# Editing a minibinder against an Oribacterium cell wall-binding repeat protein

The target is a cell wall-binding repeat protein from Oribacterium sp. oral taxon 078, possibly just one domain of it.

Target sequence: MMTGWANVDGRWYFMDSSGAVRYNWISDGNGEWYYLNPVSDGTRGAMLIGWQQIDGKWYYFHTASDGTQGRMLKSQRSPDGYLLNEDGSWDRSAAKL

Starting minibinder, 63 residues: RSVFRLSGTLENPVVLSPSQSRLWREAMRRALRAERESRGLSPEARAAAEAAPFQEFLRLIAQ

The site spans target strands bearing Val8, Trp12 and Tyr13, and loops bearing Met2, Asp9, Met15, Val21, Ser40 and Arg44. The binder meets it with a long N-terminal loop and two helices. All structures and outcomes here are computed predictions of the interface, with nothing measured. Each trial edits the current lead, initially the starting design.

## Trial 1

T9S, W24F and E50V together come out behind in the prediction. The variant has no reliable placement on the target. In the current lead, loop residue Thr9 only grazes the target, Trp24 in helix 1 covers the target's Val8, Tyr13, Met15 and Val21, and Glu50 in helix 2 pairs with its Arg44. A smaller ring may cover that greasy patch less well, though no edit is isolated.

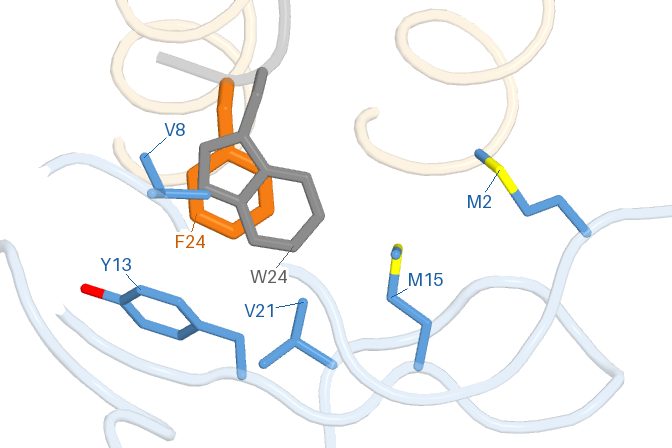
W24F beside target Val8, Tyr13, Met15 and Val21, with the old side chain gray, the new one orange and target residues blue. Only one of the repeated predictions is pictured each time, with dashes for its possible hydrogen bonds; the text counts only contacts that most of the models share.

## Trial 2

E11D, R25K and L32M also come out behind, with no dependable pose. The binder's Glu11, in the loop, lies against target Gly67. In helix 1, Arg25 forms a salt bridge with target Asp9, and Leu32 rests on target Ser40, Asp41 and Arg44. These conservative swaps preserve charge but alter reach and shape, which may matter here.

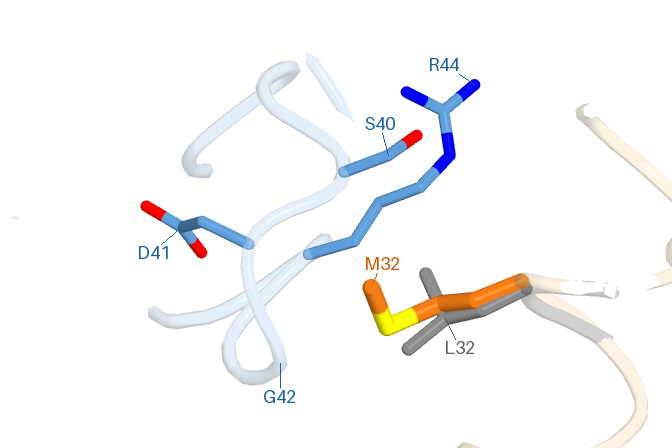
L32M near target Ser40, Asp41 and Arg44.

## Trial 3

The prediction puts L16N, R25L and F54M behind the current lead. Asparagine makes the loop's contact with target Val8 polar, leucine cannot pair with target Asp9, and methionine removes the helix 2 ring that lies on target Met15 and Val21. Any of these could explain why the variant finds no convincing position.

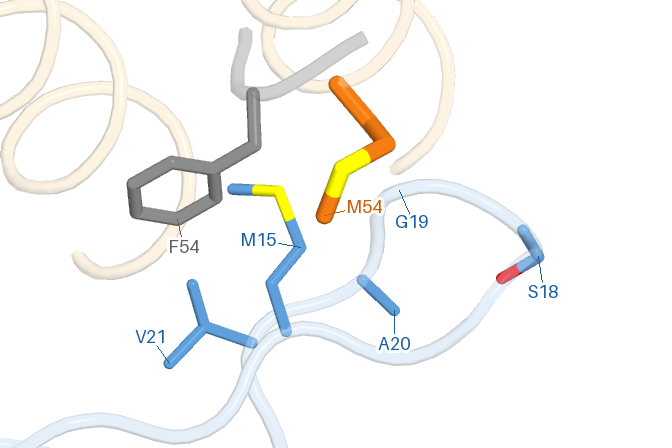
F54M near target Met15 and Val21, with the variant overlaid on the earlier pose.

## Trial 4

V3A and L10G, both in the N-terminal loop, come out ahead and are carried forward. The pose shifts. Gly10 gives up leucine's contact with target Trp12, while Ala3 reaches target Trp25 and Trp33, where valine had no stable partner. The binder's Phe4 gains packing on target Asp16 and Arg22 and a backbone hydrogen bond with Ser27, although binder residues Glu11, Met28 and Glu50 lose packing. Smaller residues may let the loop settle differently.

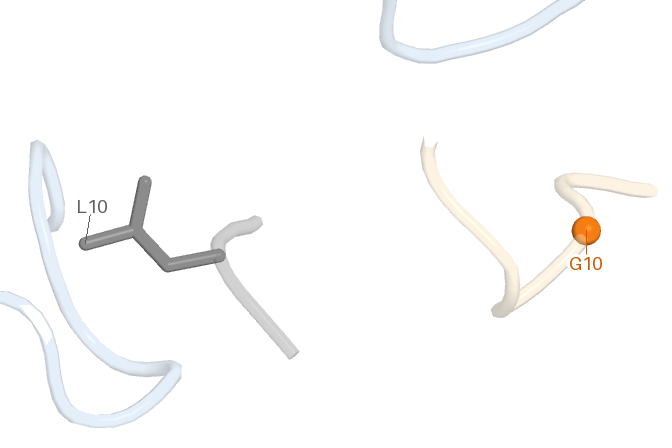
L10G, with the old binder overlaid on the new pose and no target residue near enough to draw.

## Trial 5

With E11G and E50M, the design comes out ahead again and becomes the current lead. Gly11, replacing a glutamate with no stable partner, makes a backbone hydrogen bond with target Thr3, perhaps helped by glycine's flexibility. Met50 surrenders the salt bridge to target Arg44, but the binder's Glu35 in helix 1 takes it up, so the arginine still has a counter-charge.

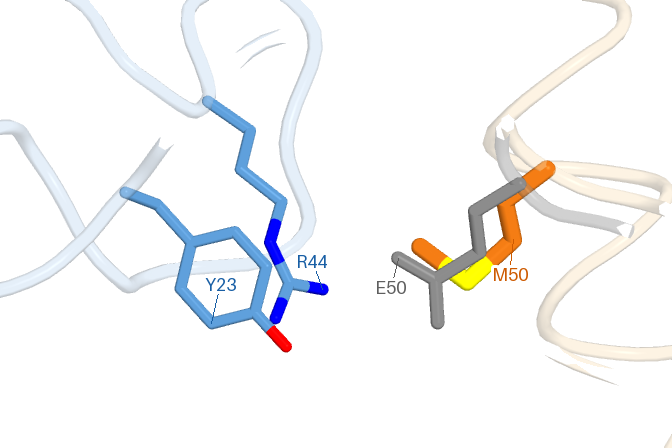
E50M near target Tyr23 and Arg44.

## Trial 6

A51V and F54L, in helix 2, come out far behind, and the variant cannot be placed with confidence. The binder's Ala51 sits against target Ala20, where a branched side chain may not fit. Leucine at 54, like methionine earlier, lacks the flat ring that covers target Met15 and Val21.

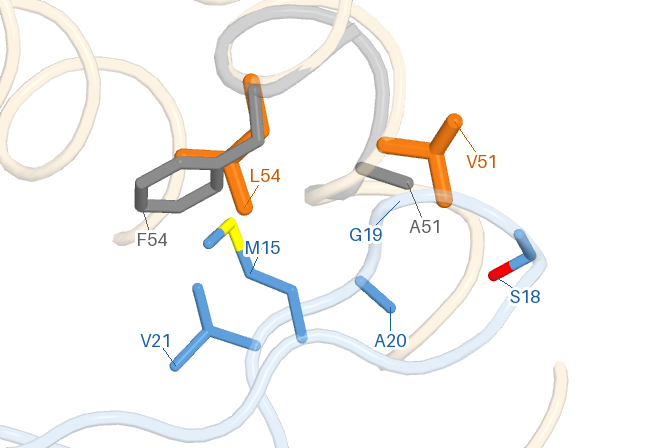
F54L and A51V near target Met15, Ala20 and Val21.

## Trial 7

L6E, V15M and L32F land far behind in the prediction, again without a trustworthy pose. In the current lead's loop, Leu6 lies on target Phe14, Ser27 and Asp28, and Val15 on target Asn7. Glutamate could be repelled by that aspartate, while phenylalanine in helix 1 could crowd target Ser40 and Arg44.

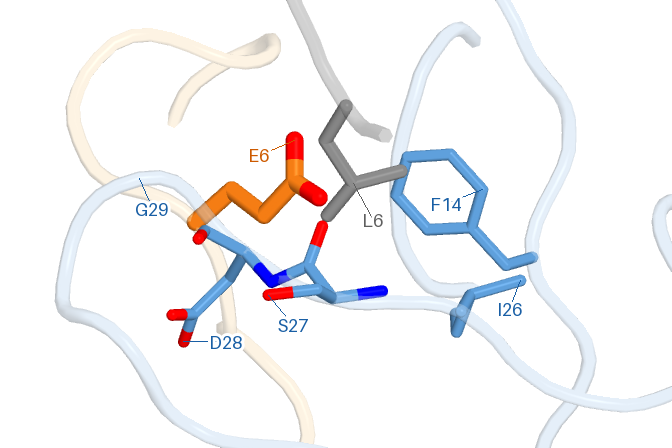
L6E near target Phe14, Ser27 and Asp28, with the variant overlaid on the earlier pose.

## Trial 8

N12A and E35D come out far behind. The contacts do not explain it: loop position 12 still only brushes target Trp5, and Asp35 keeps both the hydrogen bond to target Ser40 and the salt bridge with Arg44. The shorter acid might make those bonds with poorer geometry.

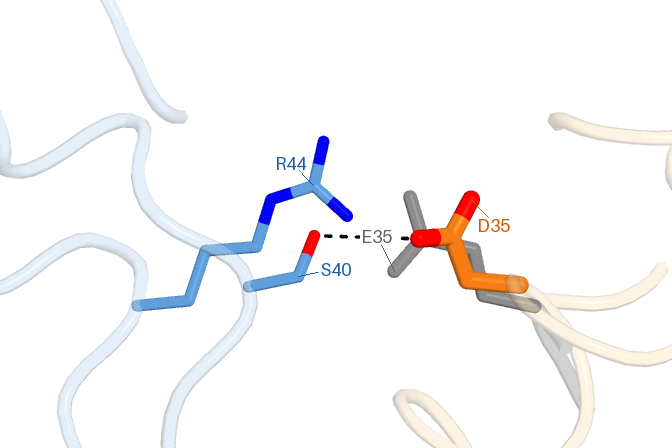
E35D beside target Ser40 and Arg44.

## Trial 9

S2P, A31S and A45E move the design ahead in the prediction, and all three are kept. In helix 1, Ser31 supplies a hydroxyl that alanine lacked and hydrogen-bonds to target Arg44. The binder's Met50 also settles on target Tyr23. Neither Pro2 in the loop nor Glu45 in helix 2 has a consistent target contact. The new bond is a plausible contributor, but is not tested alone.

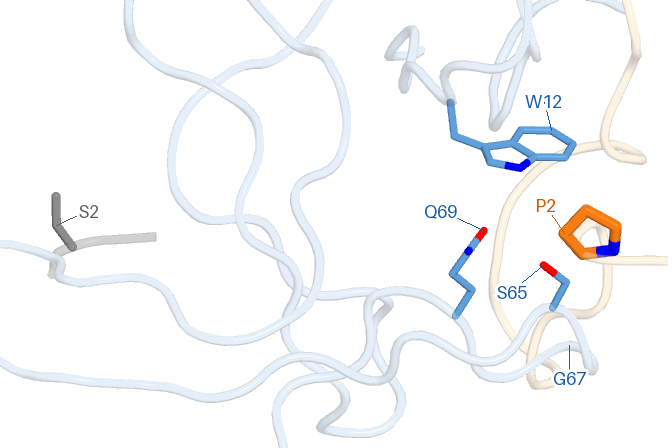
S2P near target Trp12, Ser65 and Gln69, with the old binder overlaid on the new pose.

## Trial 10

P2F with E35I comes out behind. Phe2, like the proline, finds no stable partner. Ile35 touches target Arg44 but can form neither the salt bridge nor the hydrogen bond to target Ser40, and the binder's Ser31 loses its bond too. This corner of the site appears to prefer polar partners.

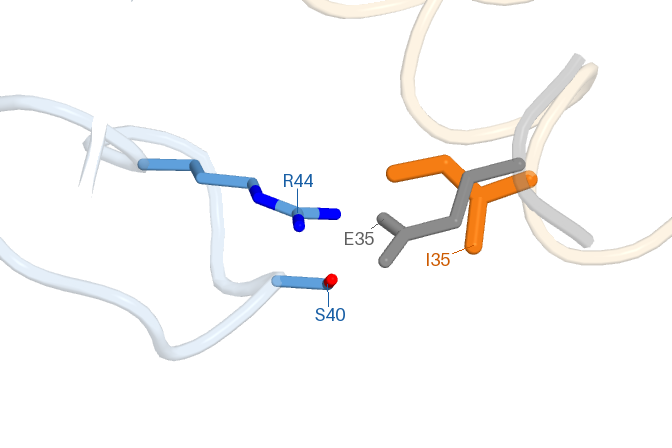
E35I beside target Ser40 and Arg44.

## Trial 11

S7Y, L58Y and I61F leave the design far behind in the prediction. Loop position 7 still has no lasting contact. In helix 2, Tyr58 hydrogen-bonds to the backbone of target Gly19 but leaves Met15, and Phe61 loses isoleucine's contact with target Met2. The pose shifts, and the binder's Ser31, Met50 and Phe54 each lose a contact. The rings may be too bulky for this end of the helix.

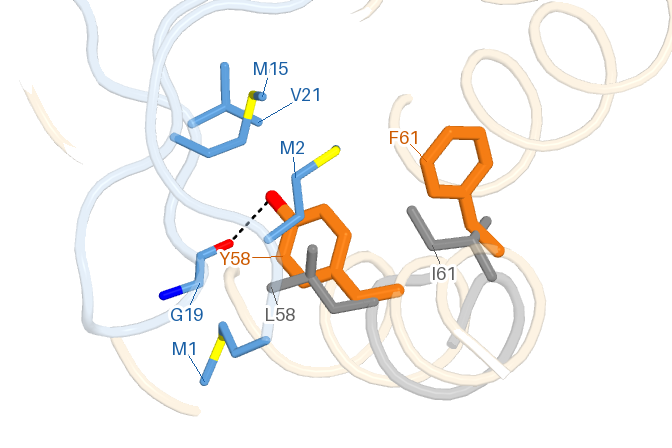
L58Y and I61F near target Met2, Met15 and Gly19.

## Trial 12

L16V and W24Y come out far behind. Val16 keeps its backbone bond with target Asn7 and its packing on Val8 but no longer reaches Met2, while Tyr24 misses target Met15. The binder's Ser21 and Met28 gain contacts, but its Ser31 and Leu32 leave target Arg44, and Met50 leaves target Tyr23. Both replacements are smaller, suggesting an underfilled hydrophobic patch.

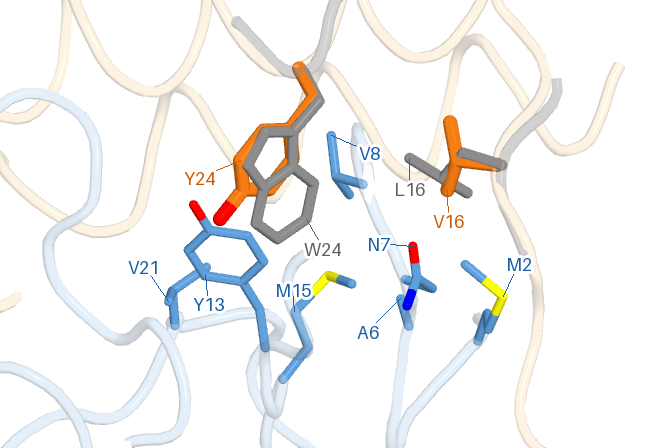
W24Y and L16V near target Met2, Val8, Tyr13, Met15 and Val21.

## Trial 13

R39L comes out about level, so the current lead stands. This position, in the loop between the helices, has no persistent target contact with either residue, which may be why removing its charge matters little.

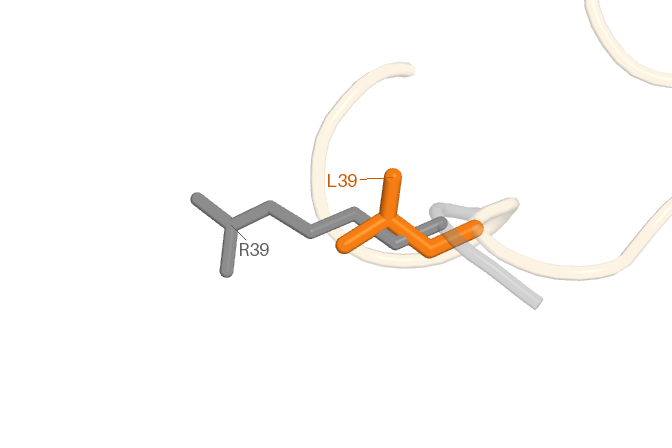
R39L, with no target residue near enough to draw.

## Trial 14

On its own, V14L comes out behind. Both side chains touch target Met2, and the backbone bonds with target Trp5 and Asn7 survive, so the contacts offer no explanation. One possibility is that valine, branched close to the backbone, better supports the extended shape this loop segment needs to pair with a strand.

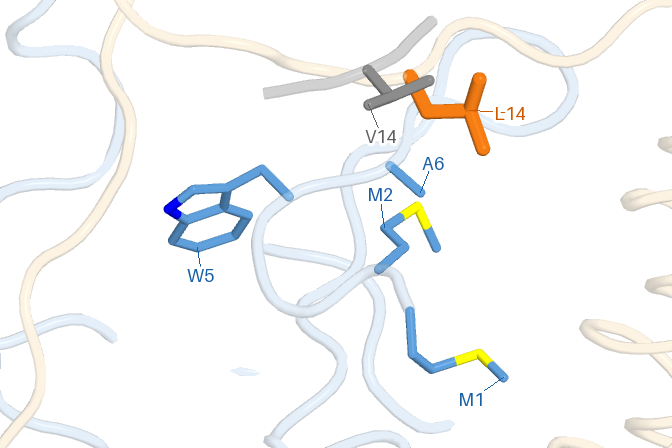
V14L near target Met2, Trp5 and Ala6.

## Trial 15

The single edit F4S comes out ahead and joins the current lead. By this stage the binder's Phe4 has no stable target contact, and serine only skims target Gly67. New packing hardly explains the gain. Replacing an unpartnered greasy ring with a small polar group may help the loop settle.

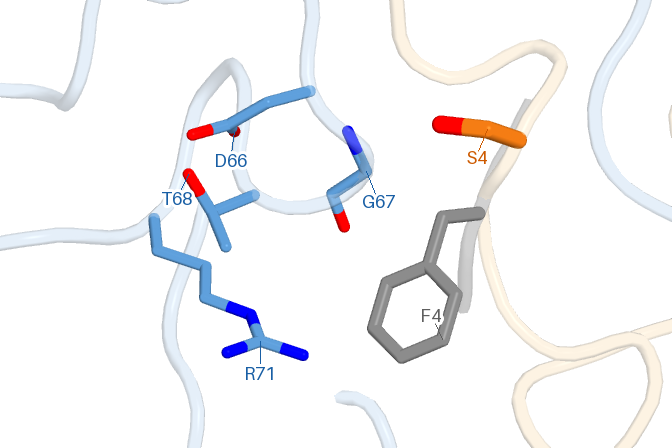
F4S near target Asp66, Gly67 and Thr68.

## Trial 16

P2F, S21A and S31D fall far behind in the prediction. Pro2 in the current lead now lies on target Trp12, Met47 and Gln69, as does its replacement. In helix 1, Ala21 loses a faint contact with target Val8 and Asp9, while Asp31 gains a salt bridge with target Arg44 and a hydrogen bond to Ser40. However, the pose shifts, and despite some new packing, binder residues 14 to 16 lose their hold on target Asn7. That loss may outweigh the added bonds.

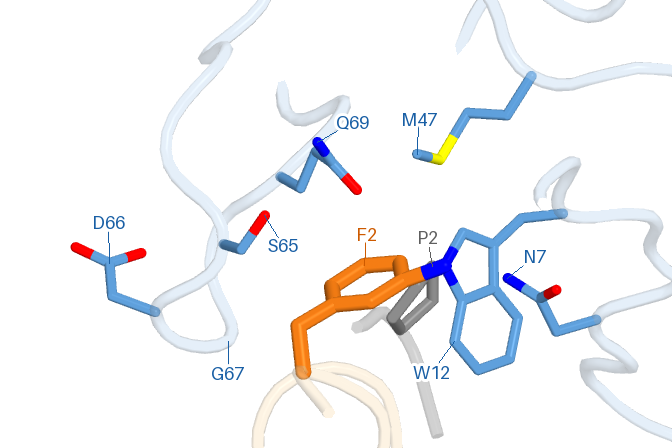
P2F near target Trp12, Met47 and Gln69, with the old binder overlaid on the new pose.

## Trial 17

T9S, G11S and S31A come out behind. In the loop, previously unengaged positions find partners: Ser9 makes a backbone hydrogen bond to target Thr3, and Ser11 brushes target Met1 and Thr3. The binder's Leu6 also reaches target Phe14. Yet Ala31 cannot bond to target Arg44, and the binder's Met50 leaves target Tyr23, undoing both contacts gained in trial 9.

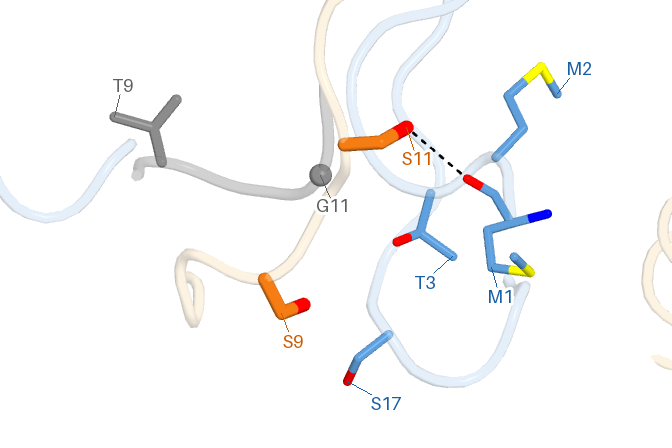
T9S and G11S near target Met1 and Thr3, with the old binder overlaid on the new pose.

## Trial 18

The prediction places M28E and I61K far behind. Met28 in helix 1 rests on target Arg44, and Ile61 in helix 2 on target Met2, but their charged replacements only graze those partners. The N-terminal loop gains contacts while the binder's Ser31 and Leu32 lose theirs. An acid near arginine does not guarantee a salt bridge, and nonpolar packing seems preferable at these positions.

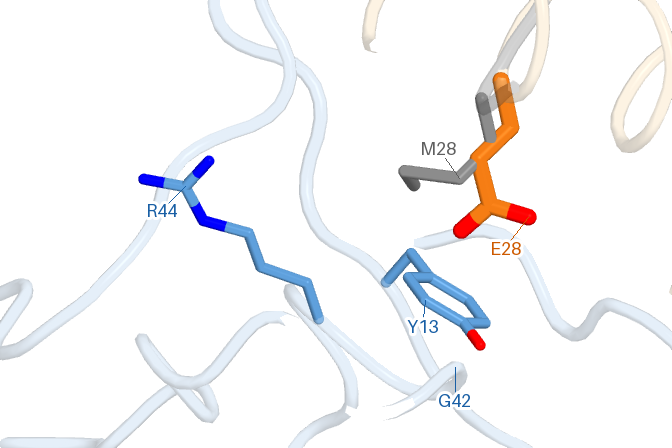
M28E near target Tyr13, Gly42 and Arg44.

## Trial 19

R1M, L32I and A51P come out far behind, with no credible pose. In the current lead, Arg1 makes a backbone hydrogen bond to target Ser65, Leu32 lies on target Ser40 and Arg44, and Ala51 meets target Ala20. Proline may distort helix 2, and isoleucine changes the shape of the helix 1 contact, but their effects cannot be separated.

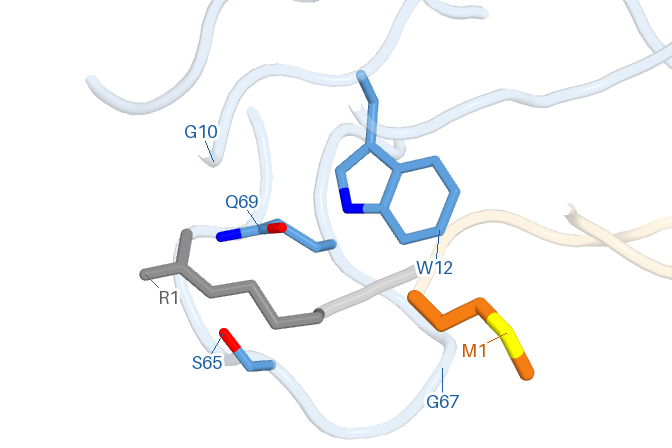
R1M near target Trp12, Ser65 and Gln69.

## The resulting design

The best design is the lead from trial 15, carrying S2P, V3A, F4S, L10G, E11G, A31S, A45E and E50M. It comes out far ahead of the start, with a confidently predicted interface.

Final sequence: RPASRLSGTGGNPVVLSPSQSRLWREAMRRSLRAERESRGLSPEERAAAMAAPFQEFLRLIAQ

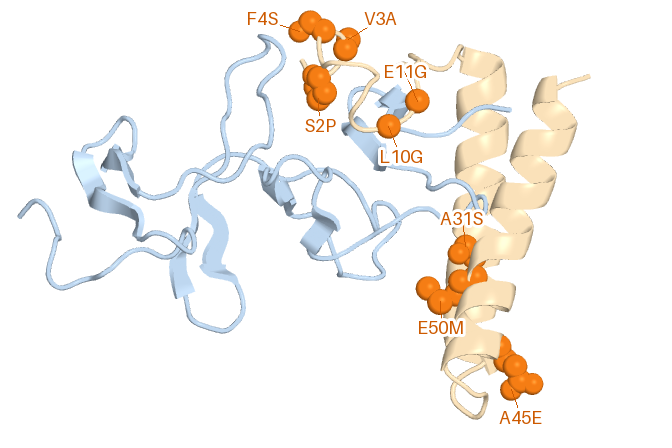
The whole final complex, with the target pale blue, the binder pale orange and side chains that differ from the start as orange spheres.

## What this target wants

The predictions favor broad aromatic cover on the target's Val8, Tyr13, Met15 and Val21, supplied by the binder's Trp24 and Phe54. Around it, they favor aliphatic Leu58 and Ile61 against target Met2, small Ala51 against target Ala20, and Met50 on target Tyr23.

Target Arg44 appears to want mixed company: binder Glu35 for charge, Ser31 for a hydrogen bond, and Met28 and Leu32 for packing. The binder's Arg25 complements target Asp9.

In the binder's loop, the favored arrangement pairs the backbone of Val14 and Leu16 with target Trp5 and Asn7, places Pro2 and Pro13 on target Trp12, and uses small residues at positions 3, 4, 10 and 11.

The predictions argue against shrinking the aromatic anchors, putting rings at binder positions 58 and 61, charging its packing positions, or replacing its Val14, Leu32 or Glu35, even conservatively. Most of these preferences rest on grouped edits, and only F4S, V14L and R39L are tested alone.